Student: The target is a NADAR family protein from a Bdellovibrionales bacterium, possibly just one domain of it: MKFKGKRLFLVSLLCISTLVEAKGYPDHWWKVVDQKEAKWWEVLPQKAQPGEVVLSKRNELGLLSNFAATPFVLDGKRYASLEGFWQMMLYPESSNDQRINKKVQWKYTREQVAHMVAFEAKKAGDLAYNNMKILGINYVTYQGKKIIYKTSEKGDHYKLILRATLAKLEQNPKVQAVLMQTKGLRLVPDHVQPLDAPPSWKYHKIYMEIRDKDLLKQTL

The starting binder is a nanobody: QVQLQESGGGLVQAGGSLRLSCAASGRTYLLGAAGWFRKAPGKEREFVAAINLRSGSTYYADSVKGRFAFSRDNAKNTVYLQMNSLKPEDTAVYYCVANKGAYSEESFDTPDAYWGQGTQVTVSS

Predicted starting complex, target first:
């Protein structure tokens, strides 16, 4: 029997090679960040547990942040980022909007916020939210419809954010490619989310659902 | 809900020390960050220090680095600001702040942040 030794050698080599190639994530996704260089709000890449990756803004995983400059069109309108899309809905939509009120000032227009990214968009939203609290308003608007948000169920606001996230992925192939490269990993935010955050705020879970359930193919 | 109560302010001579306390009550397990701000007459409110409650890391404004130390006692739901080598320009009302989340340098500027009523610190020449 002349093939026993060769067969065993080939099987061992193939198993080693196959395992190595099947699990190649970029090493820089877990690169240790010096604590002195950290922002006080950050969850650093080295804090990931086994099987996790932190969606750090320090590398291409930051494209999965709502803050990223990843423009998209939804329902015939262009947005500069998911964050801009999120925050513009807090702003008055029309001249008859009940949020136009003498008790508050609106620093930005809805259109201006739709074209914002990153911390600028987030700050615009915080100003709007302060106005909404003064007015006693607990809804956002989209296409003239009032949508209650910050709810614990996956309601109309969640479904809208999911649809916008799909549009971002469809229209930004680099973001889609990064998301698919994370297959097999649990995605973790690079910041501290409130324990009681609604489902629509959990962008990392929305991305995992889209990735793992093939939702891009189902909506195309 | 979370409520914050500051204490430990007062009058002190330059070069002296004070320790500020901020006691949290209510649903304190929801908190992800805490900090200190101060407001002097005629000036904008300014950042003094923050703690990330997930990591335990502390951060300071340049004007107070090496003089102020932020600490916490989880059993008492209390954070402290030890203020050493005090200067007349440290005179201000000091506010404790907290938020359930921490996501930007401005995470305490949001309407969801919890604020104490403030405690006066006066540093005489």
């Amino acid at each position: 029997m002349k093939f026993k030794g060769k067969r065993l050698f080939l099987v061992s080599l193939l198993c080693i090679s196959t395992l190595v190639e099947a699990k190649g994530y970029p090493d820089h996704w877990w690169k240790v960040v010096d604590q002195k260089e950290a922002k006080w709000w950050e969850v650093l890449p080295q804090k990931a547990q086994p099987g996790e990756v932190v969606l750090s803004k320090r590398n291409e995983l930051g494209l999965l942040s709502n803050f990223a400059a990843t423009p998209f069109v939804l329902d015939g309108k262009r947005y500069a980022s998911l964050e801009g899309f999120w925050q513009m809905m807090l702003y008055p939509e029309s001249s008859n909007d009940q949020r136009i009120n003498k008790k508050v000032q609106w620093k930005y227009t809805r259109e201006q916020v739709a074209h914002m990214v990153a911390f600028e968009a987030k700050k615009a939203g915080d100003l709007a939210y302060n106005n909404m609290k003064i007015l006693g308003i607990n809804y956002v608007t989209y296409q003239g419809k009032k949508i209650i948000y910050k709810t614990s169920e996956k309601g109309d606001h969640y479904k809208l954010i999911l649809r916008a996230t799909l549009a971002k992925l469809e229209q930004n192939p680099k973001v889609q490619a990064v998301l698919m490269q994370t297959k097999g990993l649990r995605l973790v935010p690079d910041h501290v989310q409130p324990l009681d955050a609604p489902p629509s705020w959990k962008y990392h879970k929305i991305y995992m659902e889209i990735r793992d359930k093939d939702l891009l193919k189902q909506t195309l | 809900q979370v409520q914050l109560q500051e204490s430990g302010g007062g009058l002190v001579q330059a070069g002296g020390s004070l320790r500020l306390s901020c006691a949290a009550s209510g649903r304190t397990y929801l908190l992800g960050a805490a900090g200190w701000f101060r407001k002097a007459p005629g000036k904008e409110r300014e950042f003094v220090a923050a703690i990330n409650l997930r990591s335990g890391s502390t951060y300071y404004a340049d004007s107070v680095k090496g003089r102020f130390a932020f600490s916490r006692d989880n059993a008492k739901n209390t954070v402290y600001l030890q203020m050493n080598s005090l200067k007349p320009e440290d005179t201000a009302v000091y506010y404790c702040v907290a938020n359930k989340g921490a996501y930007s340098e401005e995470s305490f500027d949001t309407p969801d942040a919890y604020w104490g009523q403030g405690t006066q610190v006066t540093v005489s020449s």

How does it sit?

Tutor: All structures and binding outcomes here are computed, not measured. Numbering runs sequentially along each chain, with no antibody scheme. Binder A33, A50, Y59, S107 and F108 gather around target W40, while CDR3 stretches across the site, pairing its K100, E106 and D112 with target D196, K123 and K150. We compare each mutant with the reference, the best design so far.

Student: What does N52P do? In CDR2, N52 hydrogen-bonds to the backbone of target W40.

Tutor: It is strongly disfavored by the calculation. Proline cannot donate that bond and only grazes target W40 and V192. Binder A33 and E105 also lose contacts with W40, so the asparagine probably helps organize this patch.

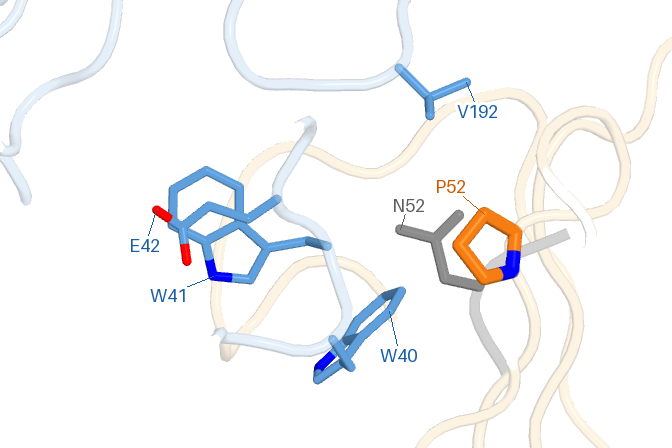
N52P beside target W40, W41, E42 and V192, with the old side chain gray, the new one orange and target residues blue. Dashes in these pictures mark polar contacts in a single prediction; some don't hold up in repeat predictions, and the text doesn't count them.

Student: And G101I/Y103M in CDR3? G101 skims target V192, Q193 and P194, and Y103 rests against target K122 and H191.

Tutor: Predicted binding is reduced. I101 reaches target P194 and M103 keeps the tyrosine's partners, but binder D112 loses its salt bridge to target K150. The loop may shift, though either substitution could be responsible.

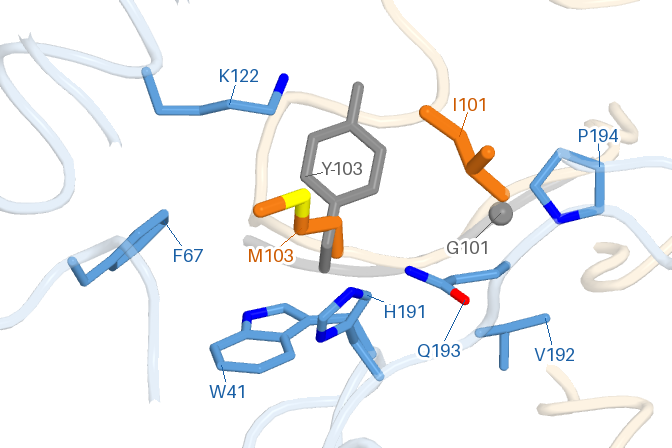
G101I/Y103M near target K122, H191, V192 and P194.

Student: What about Y59W/E106Q? Y59 in CDR2 hydrogen-bonds to target Q35 and lies against K39 and W40, while E106 pairs with target K123.

Tutor: Predicted binding is essentially unchanged. W59 retains only target W40, and Q106 has no steady partner. The lost polar contacts may be worth little, as exposed ones often are, or the larger ring may compensate.

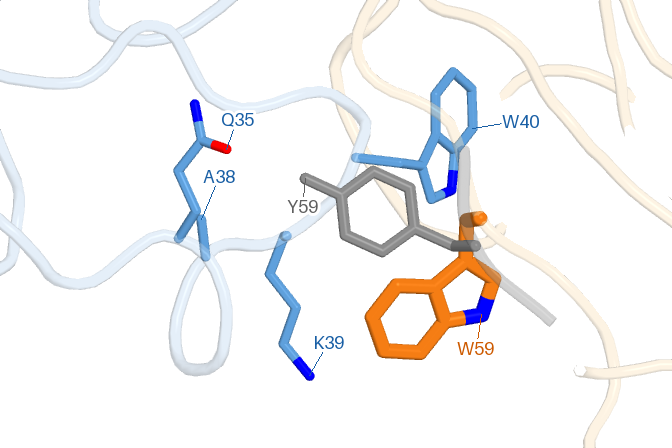
Y59W beside target Q35, K39 and W40.

Student: How does L30E/Y103S fare? L30 in CDR1 touches target L195, and Y103 touches target K122 and H191.

Tutor: The modelled interface deteriorates sharply, and the binder's placement is too uncertain to read contacts from. Putting a charge beside a leucine and removing an aromatic ring could each cost packing, but that is conjecture.

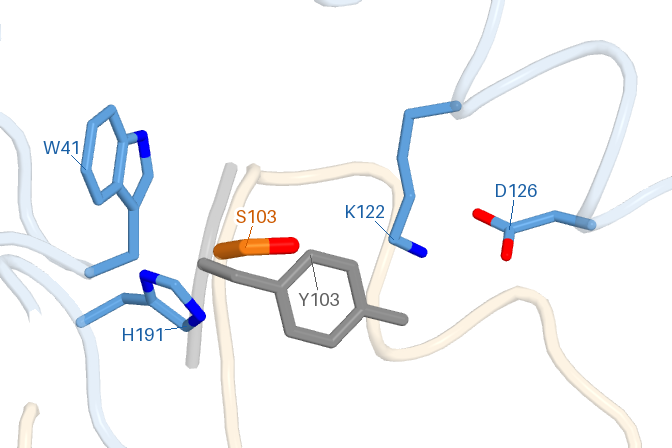
Y103S with target W41, K122, D126 and H191.

Student: And G101A/Y103D? Again we start from glycine skimming target V192 to P194 and tyrosine against target K122 and H191.

Tutor: This pair is predicted to stabilize the complex and becomes the reference. A101 packs against target P194, while D103 keeps both neighbors and adds a salt bridge to K122. Binder S57 also settles against target W40. A small filler and a complementary charge plausibly suit this stretch better than isoleucine and methionine, though neither substitution is isolated.

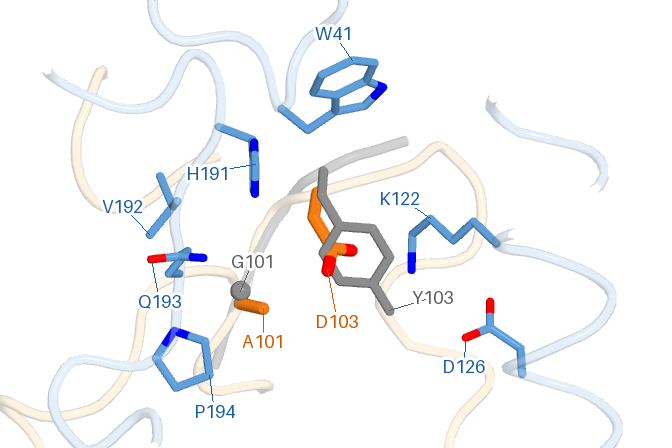
G101A/Y103D near target K122, H191 and P194.

Student: What happens with Y29G/A102H? Y29 in CDR1 brushes target L195. A102 nestles against target W40, W41 and V192, bonding backbone to backbone with V192.

Tutor: The calculation heavily disfavors it. H102 keeps those contacts and bonds to the backbone of target W40, but binder N52 loses its own bond there, and both N52 and S57 stop packing on W40. Histidine may crowd out CDR2, though glycine could also loosen CDR1.

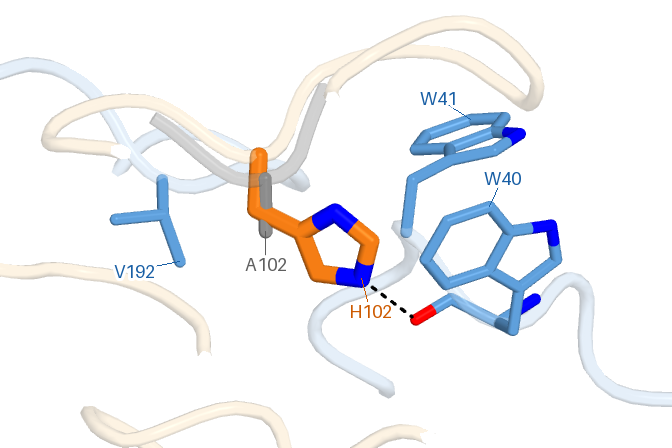
A102H among target W40, W41 and V192.

Student: And G32A, where the CDR1 glycine hardly reaches target V192?

Tutor: The modelled interface improves, so G32A joins G101A/Y103D in the reference. The added methyl packs against target V192, probably filling a small hydrophobic gap, and alanine may also steady the loop. The gain comes despite binder K100 losing some packing on target D196.

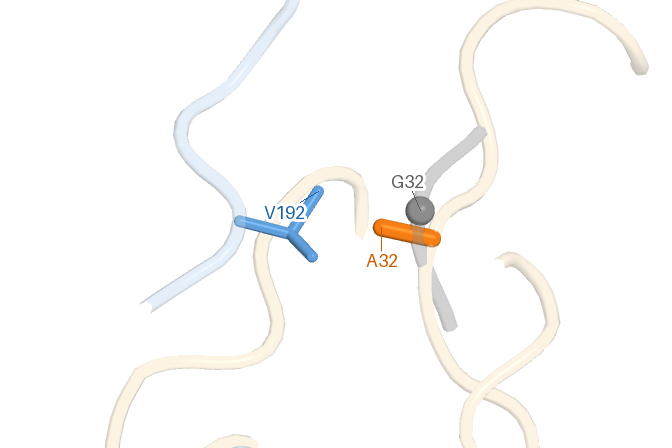
G32A beside target V192.

Student: What of S104D/S107N? These CDR3 serines lie against target F119 and W40, respectively.

Tutor: The calculation shows no real preference. Both contacts persist, and D104 gains a salt bridge to target K122 but also comes close to target D126. Attraction and repulsion may cancel.

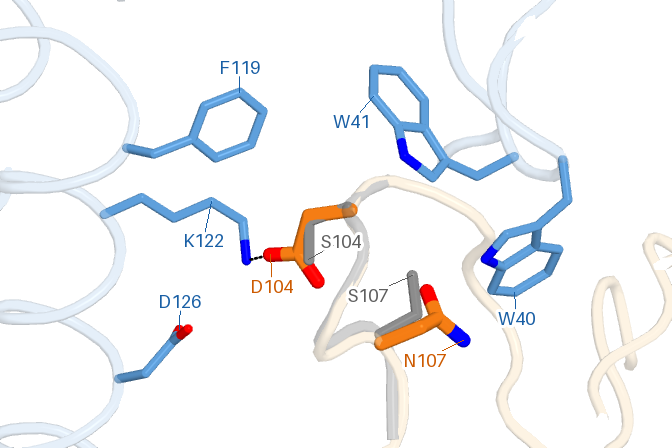
S104D/S107N near target W40, F119, K122 and D126.

Student: How about N52I/S55D in CDR2? N52 packs on target W40 and bonds to its backbone, while S55 only grazes it.

Tutor: This mutant is predicted to destabilize the complex. I52 still packs on target W40 but cannot make the hydrogen bond, and binder S57 slips off W40. D55 gains a salt bridge to target K47, which seemingly fails to make up for those losses.

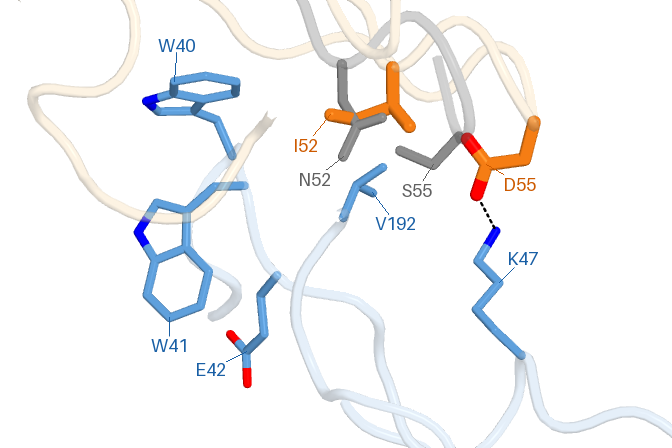
N52I/S55D near target W40, K47 and V192.

Student: And N52Y/P111L? N52 has that same hold on target W40, and P111 in CDR3 lies against target Y129, N130 and K133.

Tutor: Predicted binding is greatly reduced. Y52 bonds to the backbone of target W41 and E42 instead, while binder A102 loses packing on target V192 and binder E105 loses its bond to W41. L111 gains a backbone bond to target N130 but leaves Y129. The bulky tyrosine probably disturbs its neighbors, although P111L may contribute.

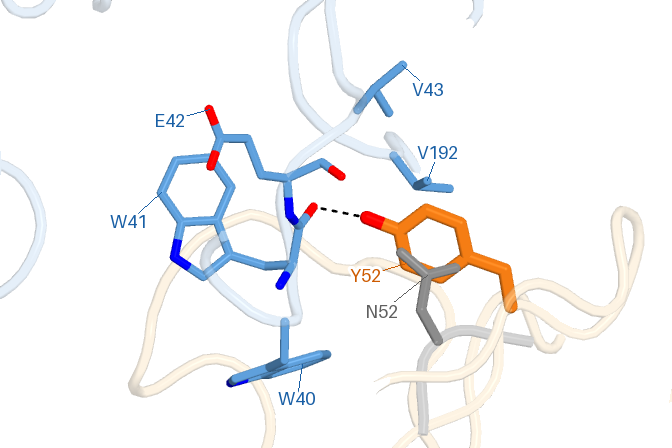
N52Y among target W40, W41, E42 and V192.

Student: What does A102Y/E105D do? In the current reference, A102 contacts target W41 and V192, while E105 pairs with target K39 and hydrogen-bonds to W41.

Tutor: The modelled interface deteriorates badly. Like histidine, Y102 bonds to the backbone of target W40 while binder N52 loses its hold, again suggesting crowding. D105, a carbon shorter than glutamate, scarcely reaches target K39 or W41. Either could explain the drop.

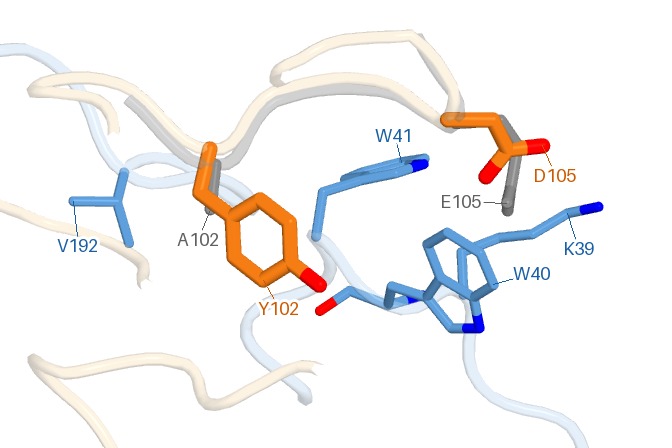
A102Y/E105D with target K39, W40, W41 and V192.

Student: And E105R alone, replacing the glutamate that engages target K39 and W41?

Tutor: It is predicted to destabilize the complex severely. R105 merely brushes target W40 and W41, and binder S104 leaves target F119. Arginine can neither pair with a lysine nor accept the tryptophan's hydrogen bond. Together with the aspartate mutant, this suggests the position needs both negative charge and reach.

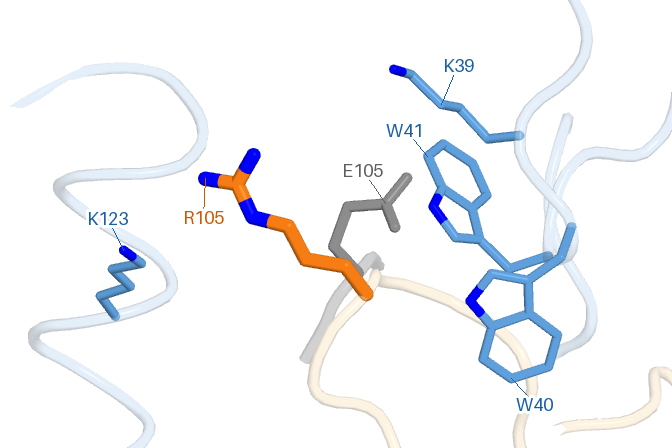
E105R near target K39, W40, W41 and K123.

Student: What about Y29V/S55Y? Y29 lightly touches target L195, and S55 lightly touches target W40.

Tutor: Predicted binding stays about level. V29 remains peripheral. Y55 packs against target V43, K47 and V192, while binder S104 loses target F119. The contacts don't clearly explain why the extra packing brings no gain.

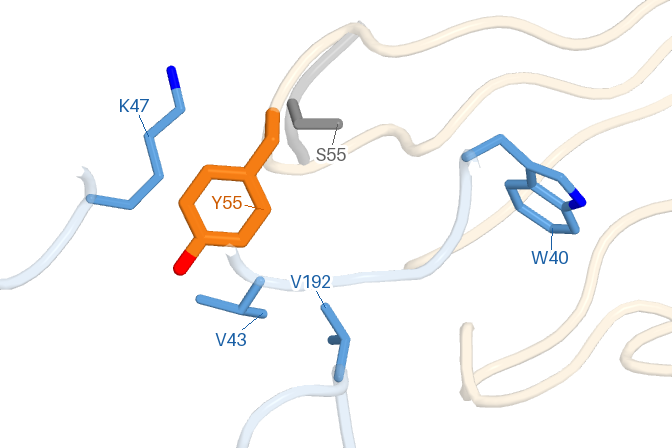
S55Y with target W40, V43, K47 and V192.

Student: And I51Y, at a CDR2 residue with hardly any contact with target W40?

Tutor: The modelled interface neither improves nor deteriorates appreciably. Binder E105 gains a hydrogen bond to target W40, but Y51 itself stays marginal, probably because it points away from the target.

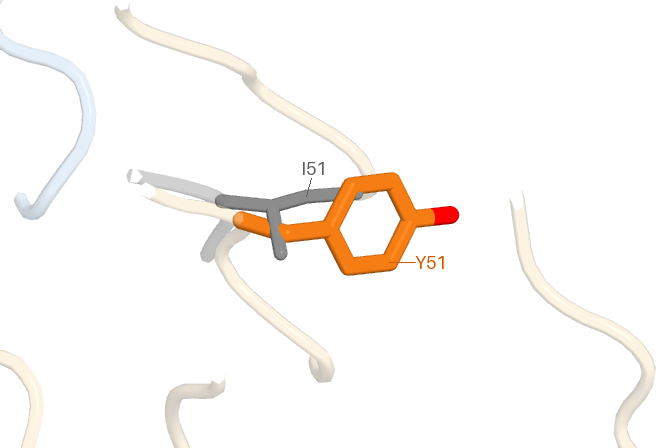
I51Y, with no target residue close enough to be drawn.

Student: Which design comes out best overall?

Tutor: The one carrying G32A/G101A/Y103D. Its predicted binding is greatly improved over the start, and its interface is confidently modelled: QVQLQESGGGLVQAGGSLRLSCAASGRTYLLAAAGWFRKAPGKEREFVAAINLRSGSTYYADSVKGRFAFSRDNAKNTVYLQMNSLKPEDTAVYYCVANKAADSEESFDTPDAYWGQGTQVTVSS

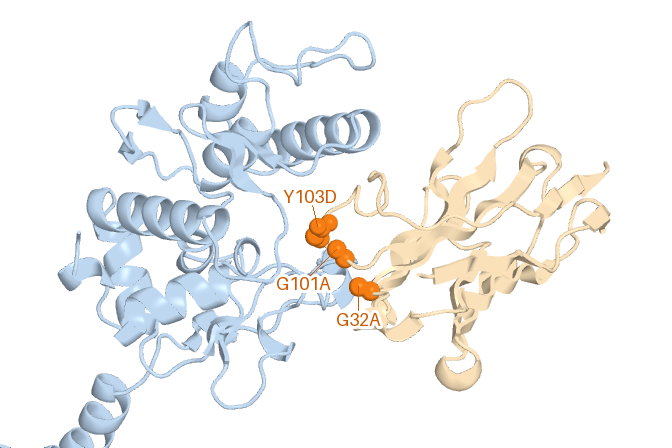
The final complex, with the target pale blue, the binder pale orange and side chains that differ from the start as orange spheres.

Student: So what does this target want from a binder?

Tutor: The predictions favor a close fit around target W40, W41 and V192. That means asparagine at binder position 52 to bond with the W40 backbone, alanine at 102, and glutamate at 105 to reach target K39 and W41. They also favor alanine at 32 against target V192 and, as a pair, alanine at 101 against target P194 with aspartate at 103 facing target K122. Binder L30 and P111 are prudent to keep, though neither is changed alone.

The calculation disfavors mutants with proline or bulkier residues at 52, rings at 102, or a shorter or positive side chain at 105. Changes at 51, 55, 59, 104, 106 and 107 can be tolerated without predicted gain. What it favors are small additions and matched charges that leave the contacts around target W40 intact.